Designing a minibinder for a Hyphomicrobiales excisionase-family DNA-binding protein

Target sequence, possibly a single domain of the protein: MSEVVGSAAGGEKAAYTIPEFGADHGIGRSLVYEEIASGRLKCRKVGRRTIILAKDAAAWRDALPEGRAA

Starting binder, 94 residues: SAFLEFLANELMVMIDDLAREASSPEKILLVLRLRKRLRRLFKRIINGDITKRIKRAFRRLADYTTRVIRRNRIPNADDFIESPNFMVRYLERQ

A model of the two together, with the target as the first chain:
């Protein structure tokens, strides 16, 4: 019988709401909206609800610029 | 613009959620009155009426909405407050 490690198997949601995306990525909702406005973060609609698919979240993370030393 | 319509829809969905989370009929009515006023301003903004007067009216309504939510201890106030504030800043850039 396969065992699924809970934290690893549940490590990423299939989709995020905008508040969830912000909380889980350590950014405020305003910055999430800025990323959507710029097109850097892709979102989808389910009826009136807006979601961010796991694949779009991963693409966003992969495209983040490198932090600069002060 | 398409992004302004997106933002307006986001705000309307959140205020509908706040009405469902309000703990009393009195608080539900307050939220629904705010919803109606916000919807009227959004119609003008989406139709391209982005004058200084309309931007100020939206800012005052957003600030008033924030105070009503906080004064009446409506749940999830922080989530709601951030989105109207972003919308005000975005409109001021337009």
């Amino acid at each position: 019988m396969s065992e699924v490690v809970g934290s690893a198997a549940g490590g990423e949601k299939a989709a995020y709401t905008i508040p969830e995306f912000g909380a889980d990525h350590g950014i405020g909702r305003s910055l999430v909206y800025e990323e959507i406005a710029s097109g850097r973060l892709k979102c989808r609609k389910v009826g009136r609800r807006t979601i961010i698919l796991a694949k779009d979240a991963a693409a966003w993370r992969d495209a983040l610029p490198e932090g600069r030393a002060a | 613009s398409a992004f302004l319509e997106f933002l307006a829809n986001e705000l309307m969905v959140m205020i509908d959620d706040l009405a469902r989370e309000a703990s009393s009929p009195e608080k539900i009515l307050l939220v629904l009155r705010l919803r109606k006023r916000l919807r009227r301003l959004f119609k003008r903004i989406i139709n391209g009426d982005i004058t200084k007067r309309i931007k100020r009216a939206f800012r005052r309504l957003a600030d008033y909405t924030t105070r009503v939510i906080r004064r009446n201890r409506i749940p999830n106030a922080d989530d709601f407050i951030e989105s109207p504030n972003f919308m005000v800043r975005y409109l001021e850039r337009q």

The site on the target combines a helical surface, which includes Arg29, Ser30, Tyr33, Glu34, Ile36 and Ala37, with a neighboring stretch of strand and loop bearing Cys43, Lys45, Arg48, Arg49 and Thr50. The binder meets it with two helices. Helix 1 lays nonpolar side chains against the Tyr33 and Ile36 patch and presents acidic ones to Lys45, Arg48 and Arg49. Helix 4 runs along the target from Arg29 to Glu34.

All structures and binding outcomes here come from computation, and none has been measured. Each candidate is made from, and compared with, the working design, meaning the best one up to that point.

Candidate 1. D79T replaces an aspartate in binder helix 4 whose backbone hydrogen-bonds to the target's Arg29. The candidate is predicted to bind about as well as the starting design, which stays in place. Thr79 keeps the hydrogen bond and adds packing against the target's Pro19. A bond made through the backbone needs no particular side chain, which may explain the tolerance.

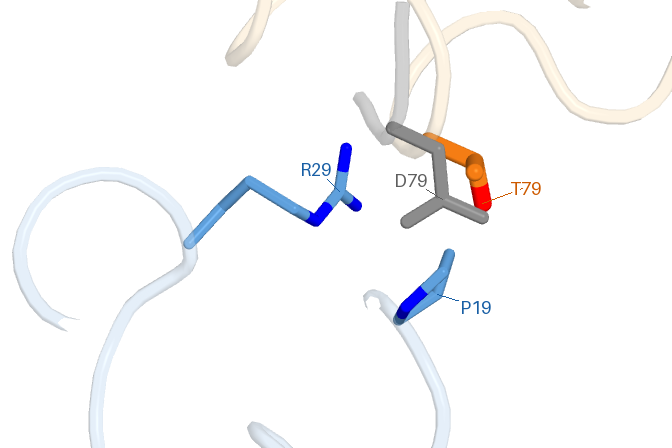
D79T beside target Pro19 and Arg29, with the old side chain in gray, the new one in orange and target residues in blue. These views use one predicted model apiece and draw its polar contacts as dashes; the discussion ignores those that don't recur across predictions.

Candidate 2. D17N/D79N turns two binder aspartates into neutral amides. Asp17, in helix 1, forms a salt bridge with the target's Arg49, while Asp79 has its backbone bond to Arg29. The predicted effect is strongly negative, and the pair is dropped. No reliable bound arrangement emerges. Since position 79 can lose its charge to threonine, the Arg49 salt bridge is the likelier cause, but neither asparagine is tested alone.

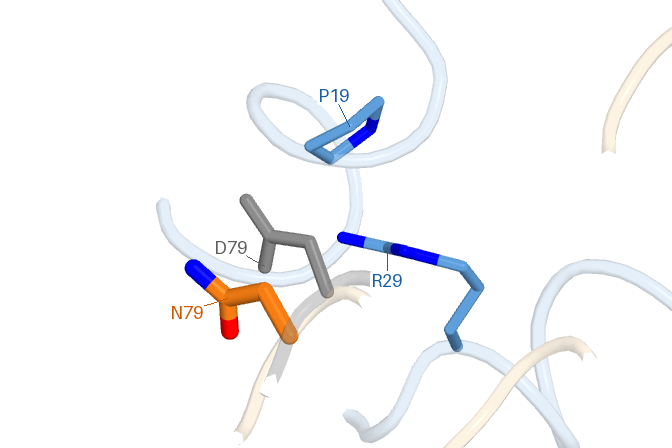
The D79N replacement, with target Pro19 and Arg29.

Candidate 3. F3W enlarges a ring near the start of helix 1 that rests on the target's Ile36 and Ala37. This candidate is predicted to bind worse and is set aside. Trp3 touches the same residues, and binder Glu10 now packs against the target's Tyr33. The contacts do not explain the decline, though the larger indole may fit this patch less comfortably.

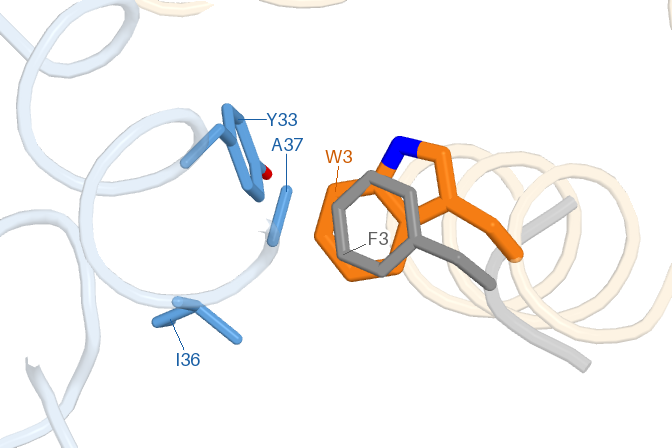
F3W among target Tyr33, Ile36 and Ala37.

Candidate 4. A57E puts an acid in helix 3, where alanine has no steady contact with the target. The replacement is computed to be favorable and enters the working design. Glu57 also stays clear of the target. Elsewhere, binder Glu82 gains a hydrogen bond to the target's Ser30, and Asp79 loses its backbone bond to Arg29. The benefit is presumably indirect, perhaps from offsetting charge in a helix rich in lysine and arginine.

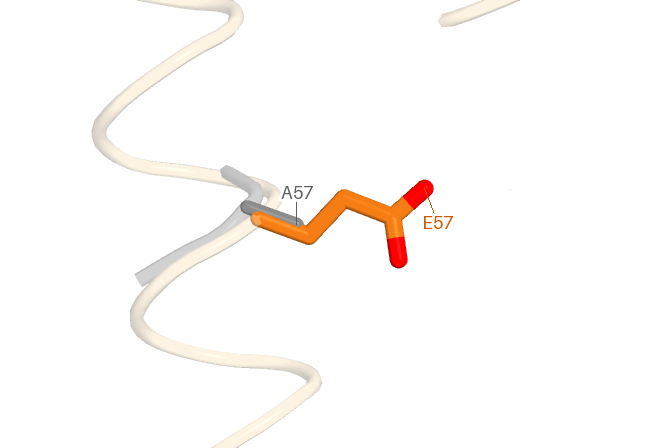
A57E, with no target residue near enough to be drawn.

Candidate 5. M14L/R39L introduces two leucines. Met14, in helix 1, packs against the target's Arg29, and Arg39, in helix 2, has no lasting target contact. The predicted effect is positive, so both are carried forward. Leu14 still lies against Arg29, and Leu39 remains off the interface. The target's Arg29 gains a salt bridge with binder Glu10 and loses a hydrogen bond with Ser83. Less flexible packing at 14 or less positive charge at 39 could help, but their contributions cannot be separated.

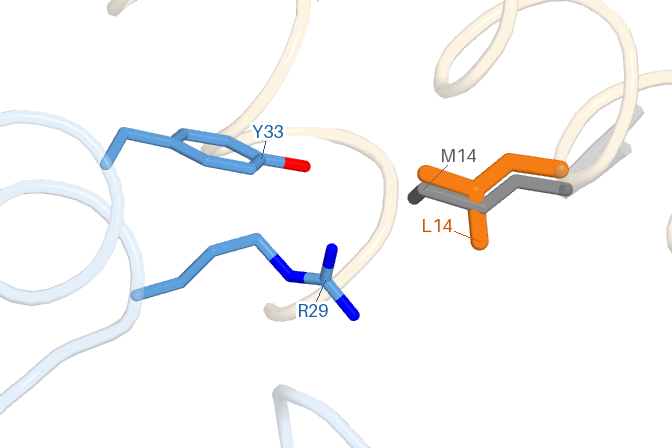
M14L next to target Arg29 and Tyr33.

Candidate 6. A22L adds bulk to a binder loop, at a position with no steady target contact. It is computed to be unfavorable, and alanine stays. Leu22 does not engage the target either, and the interface offers no explanation. A larger side chain may crowd the turn after helix 1.

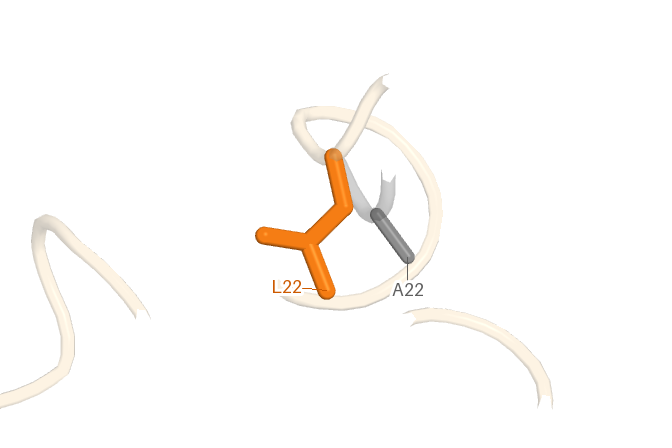
A22L, with no target residue within drawing range.

Candidate 7. V13A/E82T alters both binding helices. Val13 packs against the target's Arg48 and Arg49. Glu82 lies along the target's Arg29 and Ser30, hydrogen-bonding to both the backbone and the side chain of the serine. The candidate is predicted to bind much worse and is discarded. Its placement on the target becomes uncertain. Alanine would cover less of the arginines' nonpolar stems, and threonine lacks glutamate's reach and charge, so either or both could be responsible.

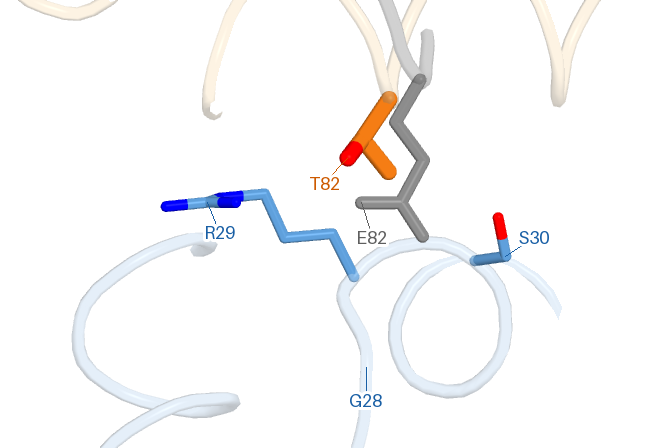
E82T with target Gly28, Arg29 and Ser30.

Candidate 8. F6Y adds a hydroxyl to a helix 1 ring that nestles among the target's Tyr33, Ile36, Cys43, Lys45 and Thr50. The predicted effect is large and negative, so phenylalanine is retained. Tyr6 hydrogen-bonds to Thr50 and still packs on it and Tyr33, but loses Ile36, Cys43 and Lys45. Binder Phe3 slips off Tyr33, while Glu10 gains a hydrogen bond to it. The hydroxyl probably keeps the ring from settling into a largely nonpolar pocket, and the new hydrogen bonds do not compensate.

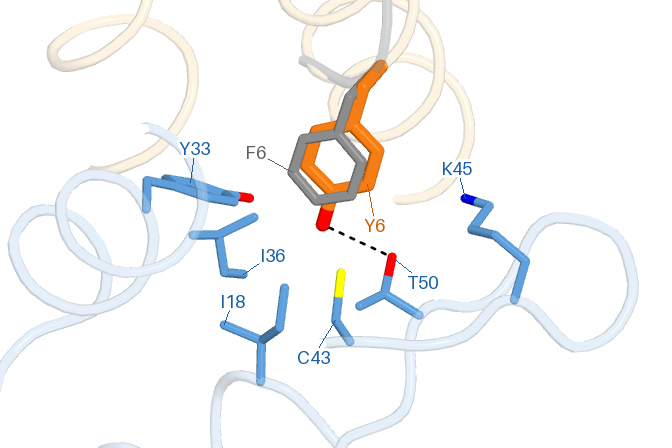
F6Y surrounded by target Ile18, Tyr33, Ile36, Cys43, Lys45 and Thr50.

Candidate 9. E10S shortens a helix 1 glutamate that forms salt bridges with the target's Arg29 and Lys45 and a hydrogen bond with Thr50. The replacement is computed to be highly unfavorable and is not kept. The model no longer settles on a convincing complex. Serine is neutral and probably too short to reach these partners, leaving the basic side chains without their shared countercharge.

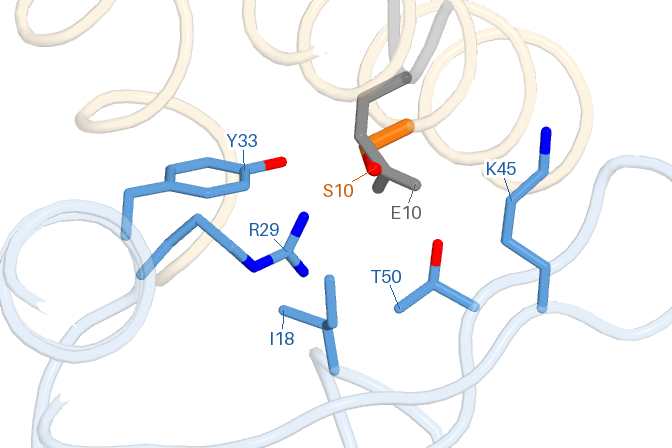
E10S facing target Ile18, Arg29, Tyr33, Lys45 and Thr50.

Candidate 10. E82D keeps the charge but removes one methylene from the helix 4 residue that contacts the target's Arg29 and Ser30. This version is predicted to bind far worse, and the working design stands. Asp82 only grazes those residues. Binder Phe3 and Ser83 also lose their packing on the target's Tyr33, and Glu10 loses its salt bridge to Arg29. Charge alone appears insufficient here, as the side chain must also span the gap.

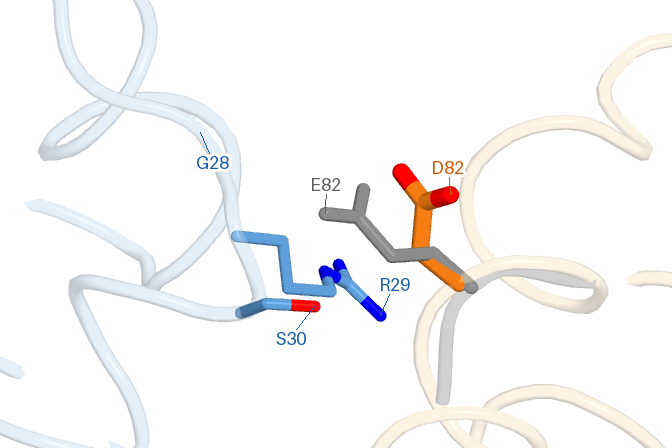
E82D near target Gly28, Arg29 and Ser30.

Candidate 11. F86L trades a helix 4 ring, spread across the target's Ser30, Tyr33 and Glu34, for a smaller aliphatic group. The predicted effect is sharply negative, and the replacement is rejected. Leu86 reaches Ser30 and Tyr33 but not Glu34. Binder Asp79 and Ser83 regain hydrogen bonds to the target's Arg29, yet the Phe3–Ile36, Glu10–Arg29 and Glu82–Ser30 binder–target pairs all lose interactions. A broad, flat ring seems to seat the binder on this helix in a way leucine cannot.

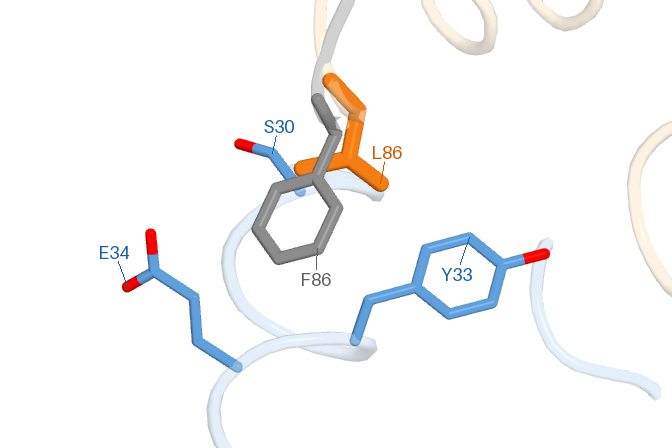
F86L against target Ser30, Tyr33 and Glu34.

Candidate 12. E82V places a short, branched, nonpolar side chain where glutamate packs on the target's Arg29 and hydrogen-bonds to Ser30. It is computed to be very unfavorable, so Glu82 remains. No dependable binding geometry is found. Valine has no side-chain hydrogen-bonding group and suits helices poorly. Together with the aspartate result, this suggests a need for a polar tip on a long arm.

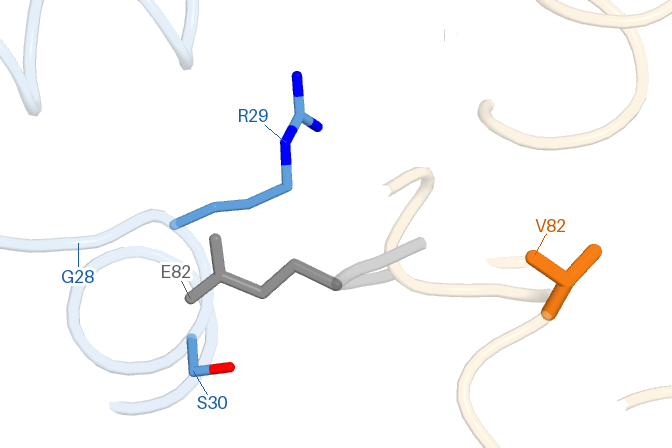
E82V laid onto the earlier design's pose, with target Gly28, Arg29 and Ser30.

Candidate 13. M12Q/S83F changes Met12 in helix 1, which just brushes the target's Arg48, and Ser83 in helix 4, which packs against and hydrogen-bonds to the target's Tyr33. The pair is predicted to bind much worse and goes no further. Gln12 is as peripheral as the methionine. Phe83 touches Tyr33 without the hydrogen bond, while binder Phe3 and Leu7 lose contact with that ring. Glu10 gains a hydrogen bond to Tyr33 but loses its bridge to Arg29. Crowding by Phe83 is a plausible cause, although M12Q cannot be excluded.

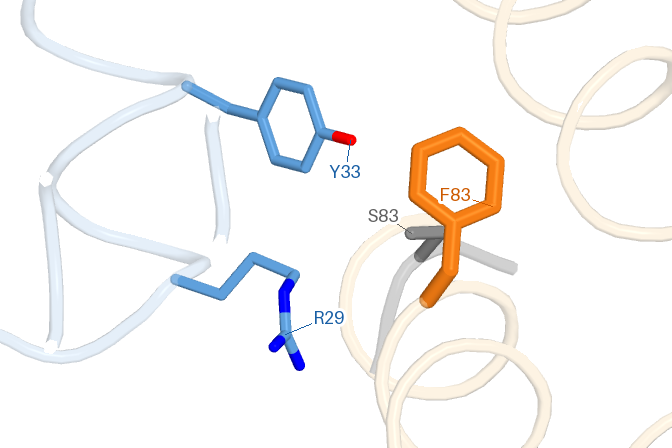
S83F beside target Arg29 and Tyr33.

Candidate 14. E82A/R89Q replaces two helix 4 residues that both hydrogen-bond to the target's Ser30, with Glu82 also lying along Arg29. The predicted effect is strongly negative, and neither is adopted. Ala82 keeps only the packing on Arg29, and Gln89 makes no steady target contact. Binder Ser83 also loses its hydrogen bond to the target's Tyr33. Releasing Ser30 from both partners probably loosens helix 4, though the share of each replacement is unknown.

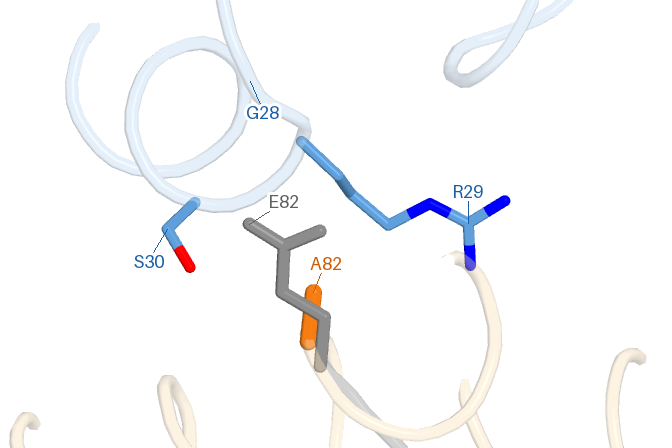
E82A with target Gly28, Arg29 and Ser30.

Candidate 15. R89K preserves the positive charge of the helix 4 arginine that hydrogen-bonds to the target's Ser30. The change is computed to be unfavorable, and arginine is kept. Lys89 has no consistent target contact, and binder Glu82 stops packing against Ser30, although Ser83 regains its bond to the target's Arg29. Neither lysine nor glutamine holds the serine, which suggests that arginine's reach and guanidinium group matter more than its charge.

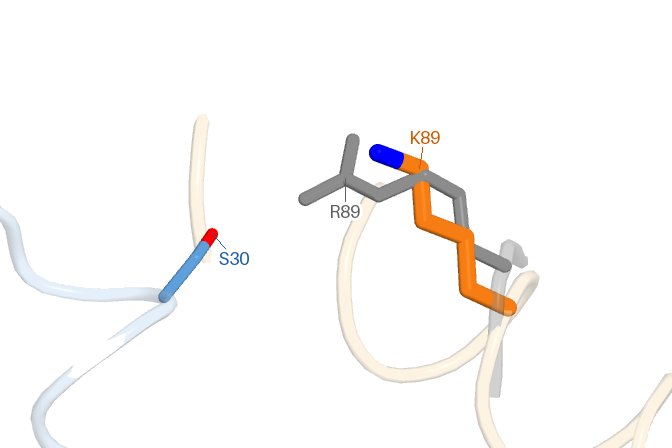
R89K and target Ser30.

Candidate 16. P84M replaces a proline within helix 4 that has no steady target contact. The candidate is predicted to bind far better and becomes the working design. Met84 does not engage the target, and the interface actually loses the binder Glu10 salt bridge to Arg29 and the Glu82 packing on Ser30, so contacts do not account for the gain. Proline lacks the backbone NH needed for helical hydrogen bonding. Replacing it may steady the helix that presents Glu82, Ser83, Phe86 and Arg89.

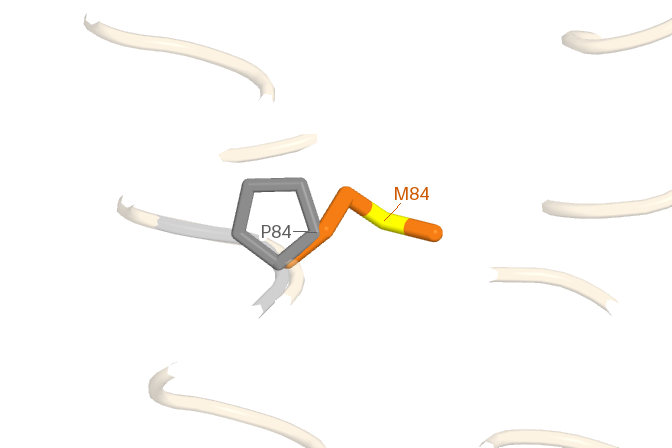
P84M, with no target residue close enough to be shown.

The best design overall carries M14L/R39L/A57E/P84M. It is predicted to bind far better than the starting design, and its interface is modelled with confidence.

Final sequence: SAFLEFLANELMVLIDDLAREASSPEKILLVLRLRKRLLRLFKRIINGDITKRIKREFRRLADYTTRVIRRNRIPNADDFIESMNFMVRYLERQ

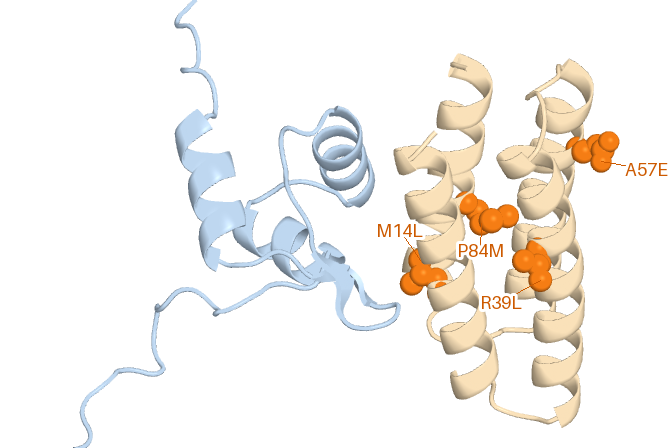
The final complex, with the target in pale blue, the binder in pale orange and side chains that differ from the start as orange spheres.

On helix 1, the predictions favor phenylalanine at binder position 6, in the pocket formed by the target's Tyr33, Ile36, Cys43, Lys45 and Thr50, and another at position 3, over Tyr33, Ile36 and Ala37. They also favor glutamate at position 10, reaching Lys45 and Thr50. Its additional bridge to Arg29 appears dispensable. Binder Val13, Asp16 and Asp17 give the target's Arg48 and Arg49 a nonpolar rest and acidic partners, although none of them is tested alone.

On helix 4, the predictions favor a full-length glutamate at 82 and an arginine at 89 to hold the target's Ser30, and a broad aromatic ring at 86 across Ser30, Tyr33 and Glu34. A small polar residue at 83 seems to suit Tyr33, on less direct evidence. Binder Arg93 pairs with Glu34 but is untested, and position 79 accepts threonine.

The predictions argue against adding a hydroxyl at 6, enlarging the ring at 3, shortening 10 or 82, dropping the ring at 86, putting lysine at 89 or placing leucine in the loop at 22. Beyond the contacting side chains, they favor glutamate at 57 and, most strongly, methionine in place of proline at 84, which suggests that this target also rewards a well-formed scaffold behind the interface.